The target is a nucleotidyltransferase family protein from a Verrucomicrobiota bacterium, and the binder is a 63-residue miniprotein.

Target sequence: MDEILQALNDAKVDYLLIGGMNFLLRHLPELTFDVDIWVRDDAANLEQLNCALRRLGAEWGRTEAEWRPVPDDWRWLQGQGLFCLTTRHGALDVFRDVRGLEGRFAECRARGLSSTTGTGVRFIGLCDEDMLACQEALPPAERKIRRMEILREAIRRAKTT

Starting binder sequence: MIFNVLGFEYEIKEEGGKLYMEVADKAGKVIRREQITEEEAEEIIRDYRAWDANKGYIHRSPY

Here is the predicted structure of the unmutated complex.
């Protein structure tokens, strides 16, 4: 995880850490197999992102047989809203927009929580209210009920202090 | 049981008849710990084994 975030930071990518890794780093153990990021969806940022992806040895494909190195040109990132990538440092999911928070990257970024990994890598994570909004936007069967319970309690405690 | 994903070390351990999950970061510091049930531990181990057997290719939740 740290090497993925470092590569993004070195390329000056504007992103939010989201999903299970963000929850793990903020709250409680949750086994998580990928790093999920939400990126600012514009040409300048996507070009910087593609630089980082190339340095990470990122590969993309819709099936295992289709995995190939990401192109040199960033414009392939315009073809989908979500990319599930492999890198030499693990799985990375790239969101250009987030269900439940559509079109609100700037707003969510502004209220994101600055943090540092144990090895000193800086990142901004999606706040608790926005993580909960993501879960509530999913079909009921896809929601992570324990994650939602912990987020509701954290939001409640923040209001009473 | 100890296993590694994304540079984190996960450990399921028994202390005083209770089960816990701990997560240590790359620096070796335990950053998270919680008590889990036996049912939760079985699910975690099953998920890790499926991921490990598939060489890290598991379909992921969007979040």
């Amino acid at each position: 995880m740290d090497e993925i975030l470092q590569a993004l930071n070195d390329a000056k990518v504007d992103y939010l850490l989201i999903g299970g890794m963000n929850f793990l780093l903020r709250h409680l153990p949750e086994l998580t197999f990928d790093v999920d990021i939400w990126v600012r969806d514009d040409a300048a940022n996507l070009e910087q992102l593609n630089c980082a992806l190339r340095r990470l040895g990122a590969e993309w494909g819709r099936t295992e047989a289709e995995w190939r190195p990401v192109p040199d040109d960033w414009r392939w990132l315009q073809g989908q809203g979500l990319f599930c990538l492999t890198t030499r440092h693990g799985a990375l999911d790239v969101f250009r927009d987030v269900r439940g928070l559509e079109g609100r990257f700037a707003e969510c970024r502004a209220r994101g929580l600055s943090s540092t990994t144990g090895t000193g890598v800086r990142f901004i994570g999606l706040c608790d209210e926005d993580m909960l909004a993501c879960q509530e936007a999913l079909p009921p069967a896809e929601r992570k009920i324990r994650r939602m319970e912990i987020l509701r309690e954290a939001i409640r405690r923040a209001k009473t202090t | 049981m100890i296993f590694n994903v994304l540079g984190f070390e996960y450990e399921i351990k028994e202390e005083g008849g209770k089960l816990y999950m701990e997560v240590a970061d790359k620096a070796g510091k335990v950053i998270r710990r919680e008590q889990i049930t036996e049912e939760e531990a079985e699910e975690i181990i099953r998920d890790y084994r499926a991921w490990d057997a598939n060489k890290g290719y598991i379909h992921r939740s969007p979040y």

Every structure here is a computed model, and whether a change helps or hurts binding is likewise a computational prediction that no experiment has confirmed.

## Round 1: Y10H + I44Y + W51I

Versus the parent (the best design so far, here the starting one), Y10H + I44Y + W51I is predicted to bind far worse, so the parent stays. In the parent, the binder's Tyr10 on strand 2 rests against the target's Leu31, and Trp51 on helix 1 covers the target's Phe33. Ile44, also on helix 1, only grazes Leu31. With all three replaced, the model finds no placement it can trust. Swapping Trp51 for the smaller, non-aromatic Ile probably gives up cover over Phe33, but the three replacements came together, so the blame cannot be divided.

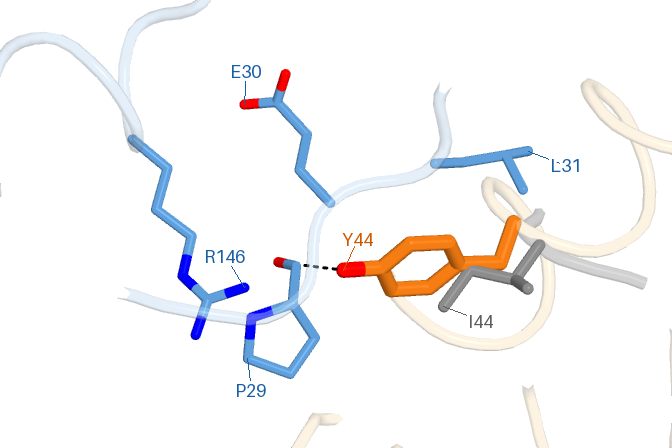
The I44Y replacement near the target's Pro29, Glu30, Leu31 and Arg146, with the old side chain in gray, the new one in orange and the target's residues in blue. Each close-up shows one of several predicted models, with close polar atoms joined by dashes; the discussion ignores those that don't recur across predictions.

## Round 2: Y10F

After Y10F, the binder is expected to hold on to the target far more loosely than the parent does, and the replacement is dropped. This one removes a single hydroxyl from the strand 2 ring that sits on the target's Leu31. The parent's Tyr10 shows only that packing, with no hydrogen bond to lose, and the variant has no dependable pose to compare. The contacts therefore don't explain so large a drop.

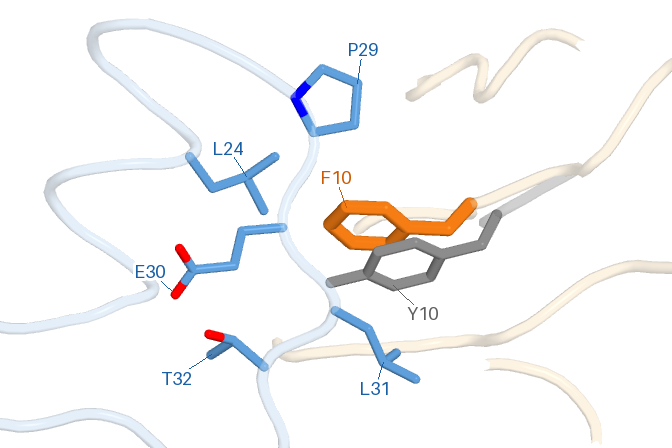
Y10F laid onto the parent's pose, with the target's Leu24, Pro29, Glu30, Leu31 and Thr32.

## Round 3: F8Y

With F8Y in place, predicted affinity for the target is much worse, and the parent is unchanged. Phe8, on strand 2, lies against the target's Met1, Met21 and Leu25, a largely nonpolar patch. Tyr keeps the ring but adds a hydroxyl, a polar group that may be costly here unless it finds a partner. No reliable pose emerges to show whether it does, so this reading is tentative.

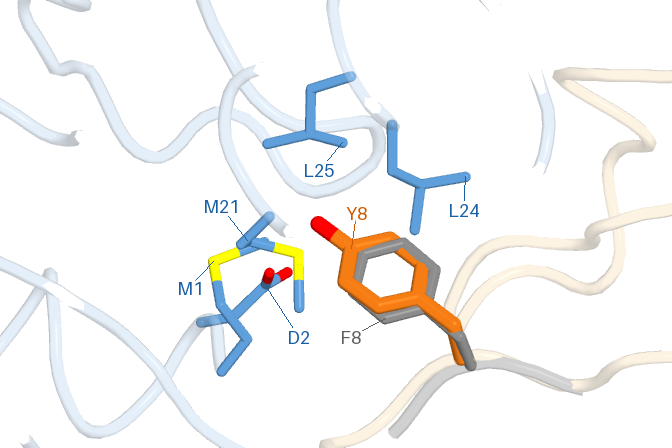
F8Y laid onto the parent's pose, with the target's Met1, Asp2, Met21, Leu24 and Leu25.

## Round 4: I31M

As long as I31M is included, the binder is predicted to underperform the parent, so the replacement is not kept. Ile31 sits on strand 4 and makes only slight contact with the target's Leu25. Met is also nonpolar, though longer and more flexible. With so little contact beforehand and no trustworthy pose afterward, the interface offers no clear reason for the loss.

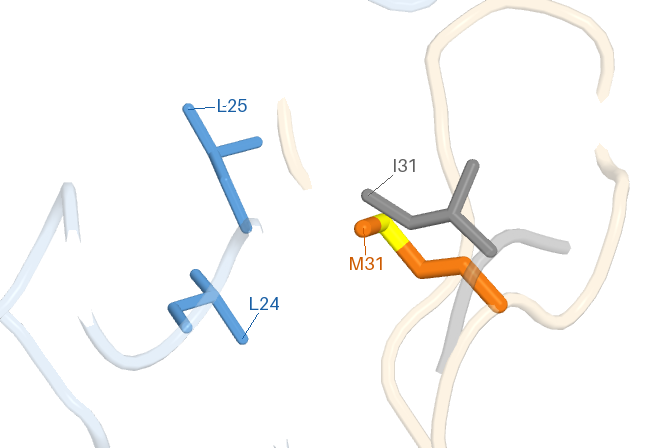
The I31M replacement beside the target's Leu24 and Leu25.

## Round 5: L6F

The L6F variant is a drop: it is predicted to bind the target worse than the parent. Leu6, in a loop, nestles among the target's Met21, Phe33, Asp34, Val35 and Gly90, while its backbone hydrogen-bonds to the backbone of the target's Met1. Phe is also nonpolar but bulkier, and the model cannot place the variant with confidence. A likely reason is size: a side chain touching so many neighbors may have little room to grow.

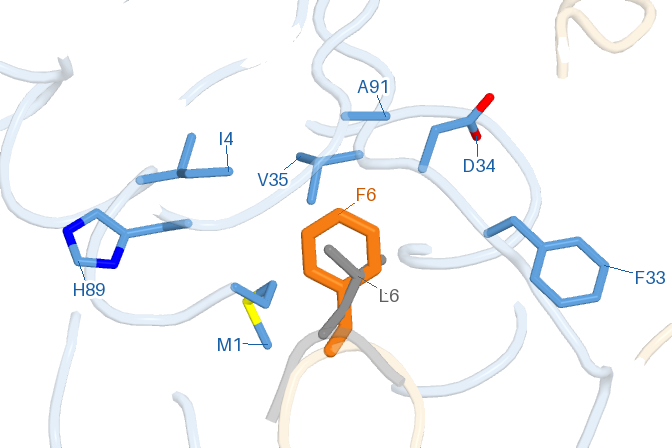
The L6F replacement near the target's Met1, Ile4, Phe33, Asp34, Val35, His89 and Ala91.

## Round 6: R32W + Y63D

Assuming the binder acquires R32W + Y63D, its complex with the target is predicted to be far less stable, and the parent stands. On strand 4, the side chain of Arg32 hydrogen-bonds to the backbone of the target's Leu24, Leu25 and His27 and packs on Leu24, Leu28 and Pro29. In the loop at the end of the chain, Tyr63 packs on the target's Phe95, Val98 and Leu138. Its side chain also hydrogen-bonds to the backbone of Arg99, and its own backbone bonds to Arg147. The model settles on no firm pose for the variant. Asp63 has no ring to cover that nonpolar surface, which probably hurts, but Arg32 changed as well and the two effects cannot be separated.

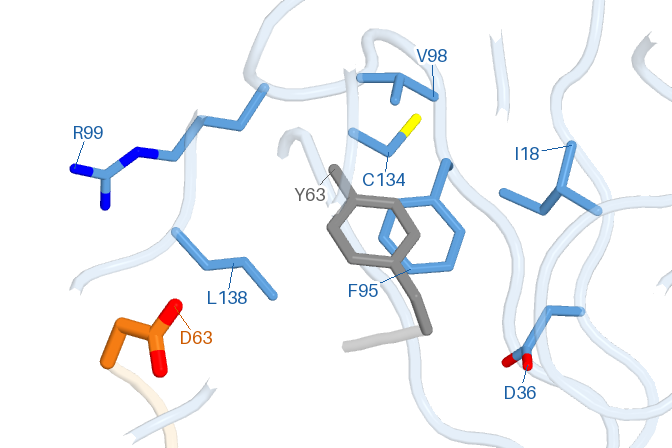
Y63D laid onto the parent's pose, with the target's Ile18, Asp36, Phe95, Val98, Arg99, Cys134 and Leu138.

## Round 7: F8Y + I44K + Y57R

Versus the parent, F8Y + I44K + Y57R is predicted to bind better, and all three replacements carry forward into a new parent. Tyr8 keeps its packing on the target's Met1, Met21 and Leu25 and adds a hydrogen bond to Asp2. Lys44 makes light contact with the target's Pro29 and Leu31. In the loop at position 57, Tyr packed on the target's Glu64, whereas Arg lightly touches Glu64, Trp67 and Thr86. The binder's unchanged Lys26 now also packs on the target's Asp2 and Glu3. The new hydrogen bond may contribute, but F8Y failed alone in Round 3, so no single replacement earns the credit.

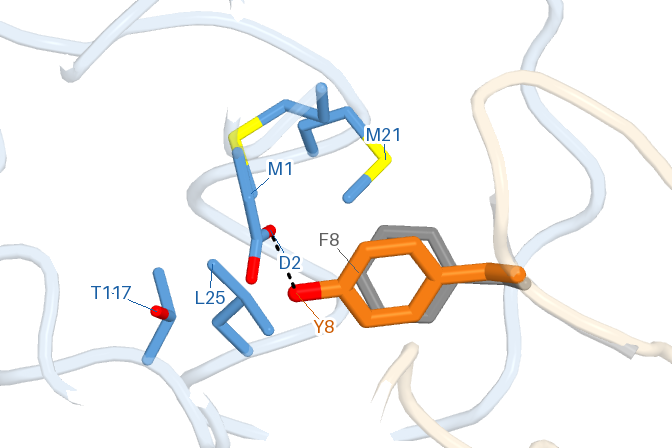
The F8Y replacement with the target's Met1, Asp2, Met21, Leu25 and Thr117.

## Round 8: D47E

After D47E, the binder is predicted to hold on to the target about as tightly as the parent does, and the parent is retained. Asp47, on helix 1, packs on the target's Phe33, and Glu47 does the same. The two side chains carry the same charge and differ only modestly in length, which probably explains why so little changes.

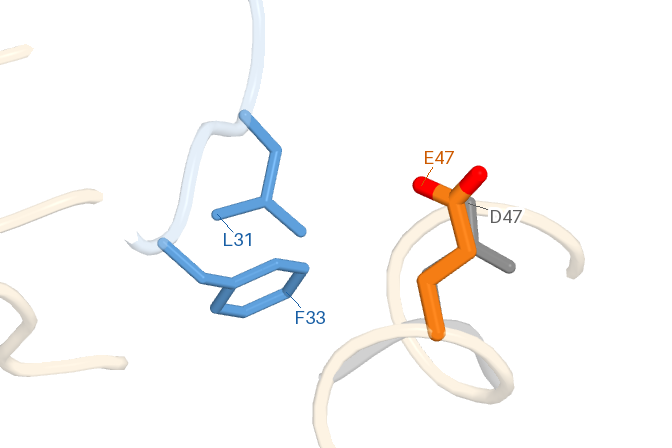
The D47E replacement beside the target's Leu31 and Phe33.

## Round 9: K26A

With K26A, predicted affinity for the target is much worse, and the replacement is dropped. Lys26, in a loop, forms a salt bridge with the target's Glu3 and packs on Asp2, Glu3 and Thr119. Ala has no charge and little reach, and the variant's pose is unreliable. Losing a positive charge beside two acidic residues is a plausible cost, at least in this parent.

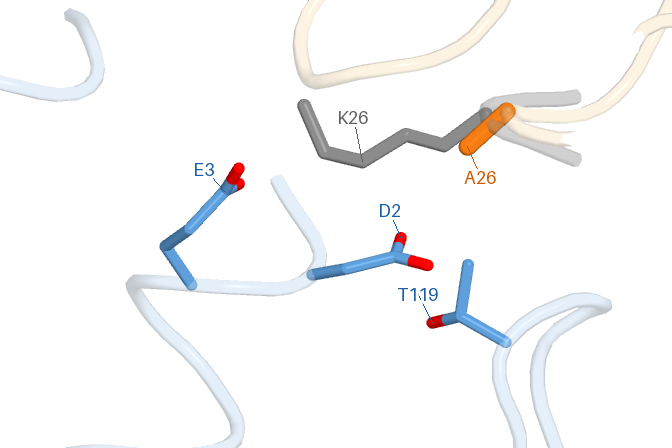
K26A laid onto the parent's pose, with the target's Asp2, Glu3 and Thr119.

## Round 10: Y8H

As long as Y8H is included, the binder is predicted to fall far short of the parent, so Tyr8 stays. On strand 2, that Tyr packs on the target's Met1, Met21 and Leu25 and hydrogen-bonds to Asp2. His is a smaller, more polar ring, which probably suits the nonpolar part of this patch less well. The model gives no firm pose to show which contacts survive.

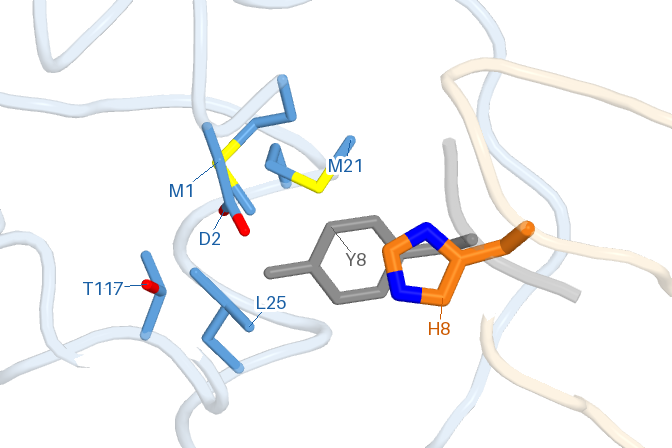
The Y8H replacement with the target's Met1, Asp2, Met21, Leu25 and Thr117.

## Round 11: M21F

The M21F variant is a keeper: it is predicted to bind the target better and becomes the parent. The binder's Met21, on strand 3, packs on the target's Pro29 alone, while Phe21 reaches Pro29, Glu30 and Leu31. Elsewhere, the binder's Tyr8 no longer packs on the target's own Met21, and the binder's Glu34 lets go of Leu28. The broad aromatic ring probably covers more of the loop around Pro29, and because this replacement was made alone, the gain belongs to it.

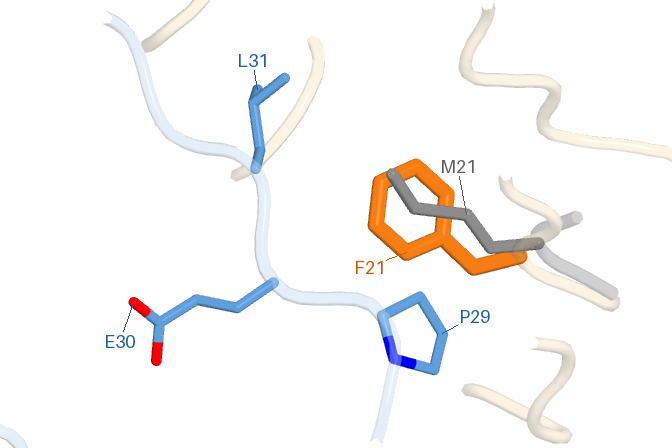
The M21F replacement in the binder, with the target's Pro29, Glu30 and Leu31.

## Round 12: V5I + F21N + R32A

Assuming the binder acquires V5I + F21N + R32A, the complex is predicted to be far less stable, and the parent stays. Val5, on strand 1, packs on the target's Phe33. Phe21 covers Pro29, Glu30 and Leu31, and the Arg32 side chain hydrogen-bonds to the backbone of Leu24, Leu25 and His27. None of these contacts can be traced in a variant without a confident pose. Ala32 cannot make the side-chain hydrogen bonds of Arg, a likely part of the loss, though the other two replacements may share in it.

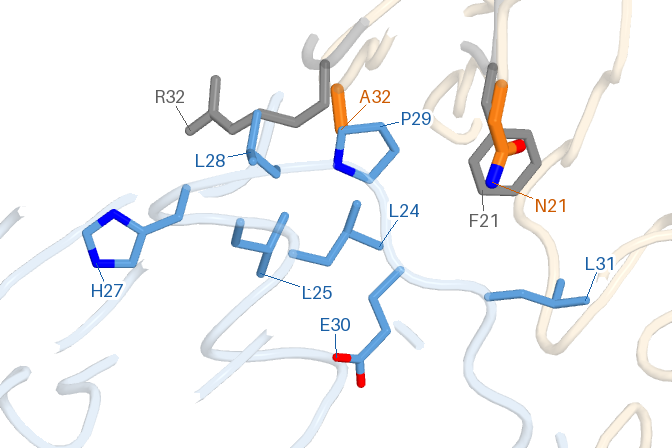
R32A + F21N laid onto the parent's pose, with the target's Leu24, Leu25, His27, Leu28, Pro29, Glu30 and Leu31.

## Round 13: Y10F + K26A

Versus the parent, Y10F + K26A is predicted to bind better, and both replacements carry forward. Phe10 keeps the packing of Tyr10 on the target's Leu24 and Leu31. Ala26 gives up the salt bridge with Glu3 and only brushes Asp2 and Thr119. Around them, the binder's Tyr8 regains the target's Met21 while Leu6 loses it, Arg57 packs on Thr86, and Arg60 packs on Phe33. Phe is a natural match for two leucines, yet each replacement scored far worse alone in an earlier parent. Their value seems to depend on the surrounding design, and the contacts don't fully show why.

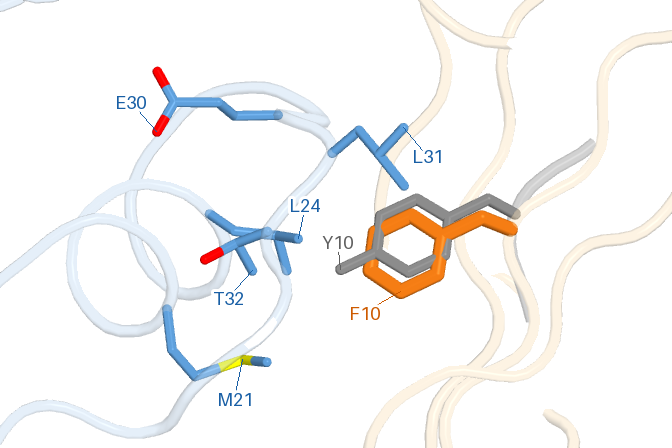
The Y10F replacement with the target's Met21, Leu24, Glu30, Leu31 and Thr32.

## Round 14: N54S + R60F + P62I

After N54S + R60F + P62I, the binder is predicted to grip the target about as tightly as the parent does, and the parent is kept. Asn54, on helix 1, has no steady contact, and Ser54 only skims the target's Glu64. In the closing loop, Phe60 packs on Phe33 just as Arg60 did, while Ile62 keeps Phe95 but loses Leu138. The binder's Leu6 regains the target's Met21, and Arg57 loses Thr86. Small gains and losses like these may simply offset one another.

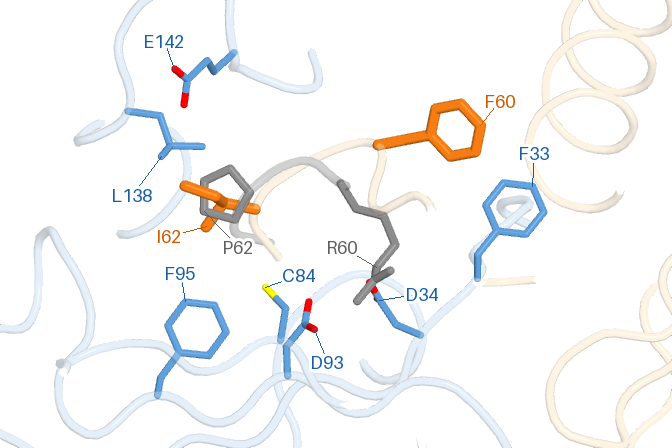
P62I + R60F with the target's Phe33, Asp34, Cys84, Asp93, Phe95, Leu138 and Glu142.

## Round 15: A27Y

With A27Y, predicted affinity for the target is much worse, and the parent remains. Ala27, in a loop, packs on the target's Gly118. Tyr is far larger, and the model cannot seat the variant reliably. Bulk is the likely problem where a small side chain already sits directly against the target.

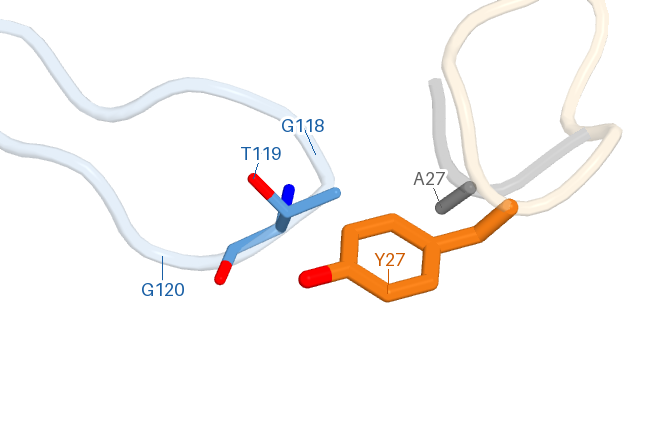
A27Y laid onto the parent's pose, with the target's Gly118, Thr119 and Gly120.

## Round 16: N54R + R57V

As long as N54R + R57V is included, the binder is predicted to do far worse than the parent, so neither replacement is kept. Arg57 forms a salt bridge with the target's Glu59 and packs on Trp67 and Thr86, whereas Asn54 has no steady contact. Val57 is uncharged and cannot form that salt bridge, a probable cost. With no sound pose and two replacements at once, the role of Arg54 stays open.

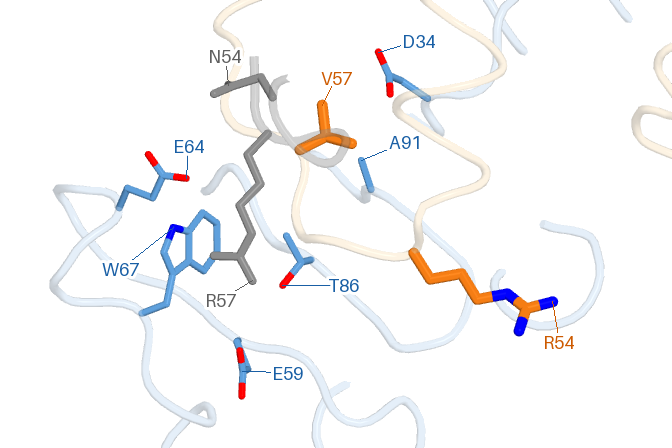
R57V + N54R with the target's Asp34, Glu59, Glu64, Trp67, Thr86 and Ala91.

## Round 17: I31V + Y63V

The I31V + Y63V variant is a drop, predicted to bind the target far worse than the parent. Ile31 only skims the target's Leu24 and Leu25. Tyr63 does much more: it packs on Ile18, Phe95, Val98, Cys134 and Leu138, its side chain hydrogen-bonds to the backbone of Arg99, and its backbone bonds to Gly20 and Arg147. Val has neither the ring nor the hydroxyl, which probably accounts for much of the loss, although I31V is not ruled out.

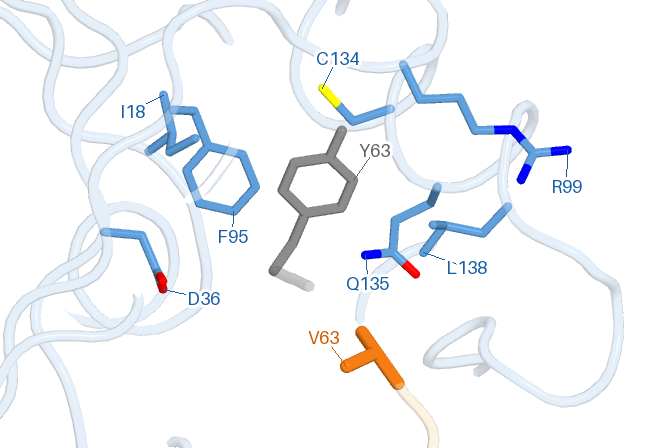
Y63V laid onto the parent's pose, with the target's Ile18, Asp36, Phe95, Arg99, Cys134, Gln135 and Leu138.

## The final design

The best design is the parent set in Round 13, carrying F8Y, Y10F, M21F, K26A, I44K and Y57R. It is predicted to bind far better than the starting design.

Final binder sequence: MIFNVLGYEFEIKEEGGKLYFEVADAAGKVIRREQITEEEAEEKIRDYRAWDANKGRIHRSPY

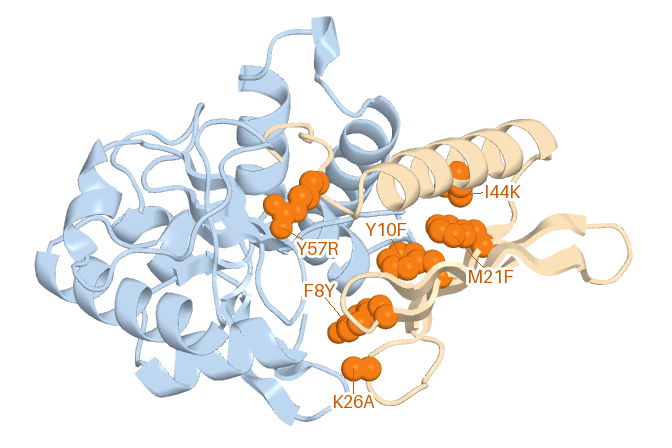
The whole final complex, with the target in pale blue, the binder in pale orange and the side chains that differ from the start as orange spheres.

## What this target wants from a binder

The predictions favor nonpolar and aromatic cover over the target's loop from Leu28 to Phe33. Phe21 is the clearest case, since its gain was seen alone. Phe10 suits Leu24 and Leu31 in the final design, but failed in the starting one. Val5, Tyr48 and Trp51 all pack on Phe33, where Asp47 and Glu47 serve equally well.

Two positions look like anchors. Position 63 favors Tyr, whose ring fills a nonpolar patch while its hydroxyl bonds to the target's backbone. Position 32 favors Arg, which bonds to the backbone around Leu24 to His27. Every variant lacking either one fared far worse, though always alongside other replacements.

Position 8 wants a large aromatic ring. Tyr adds a bond to Asp2 but paid off only in company, and His did poorly. At position 57, Arg pairs with Glu59, and losing it for Val probably hurts. Glu34 and Glu40 both pair with the target's Arg146, though neither was varied.

What to avoid is extra bulk at Leu6 and Ala27, where larger rings fared worse. Position 31 is best left as Ile, for reasons the contacts don't reveal. Lys26 and Ala26 each appear in a favored design, so that choice depends on its surroundings. So does the broader lesson: a replacement that fails in one parent may deserve another look in a later one.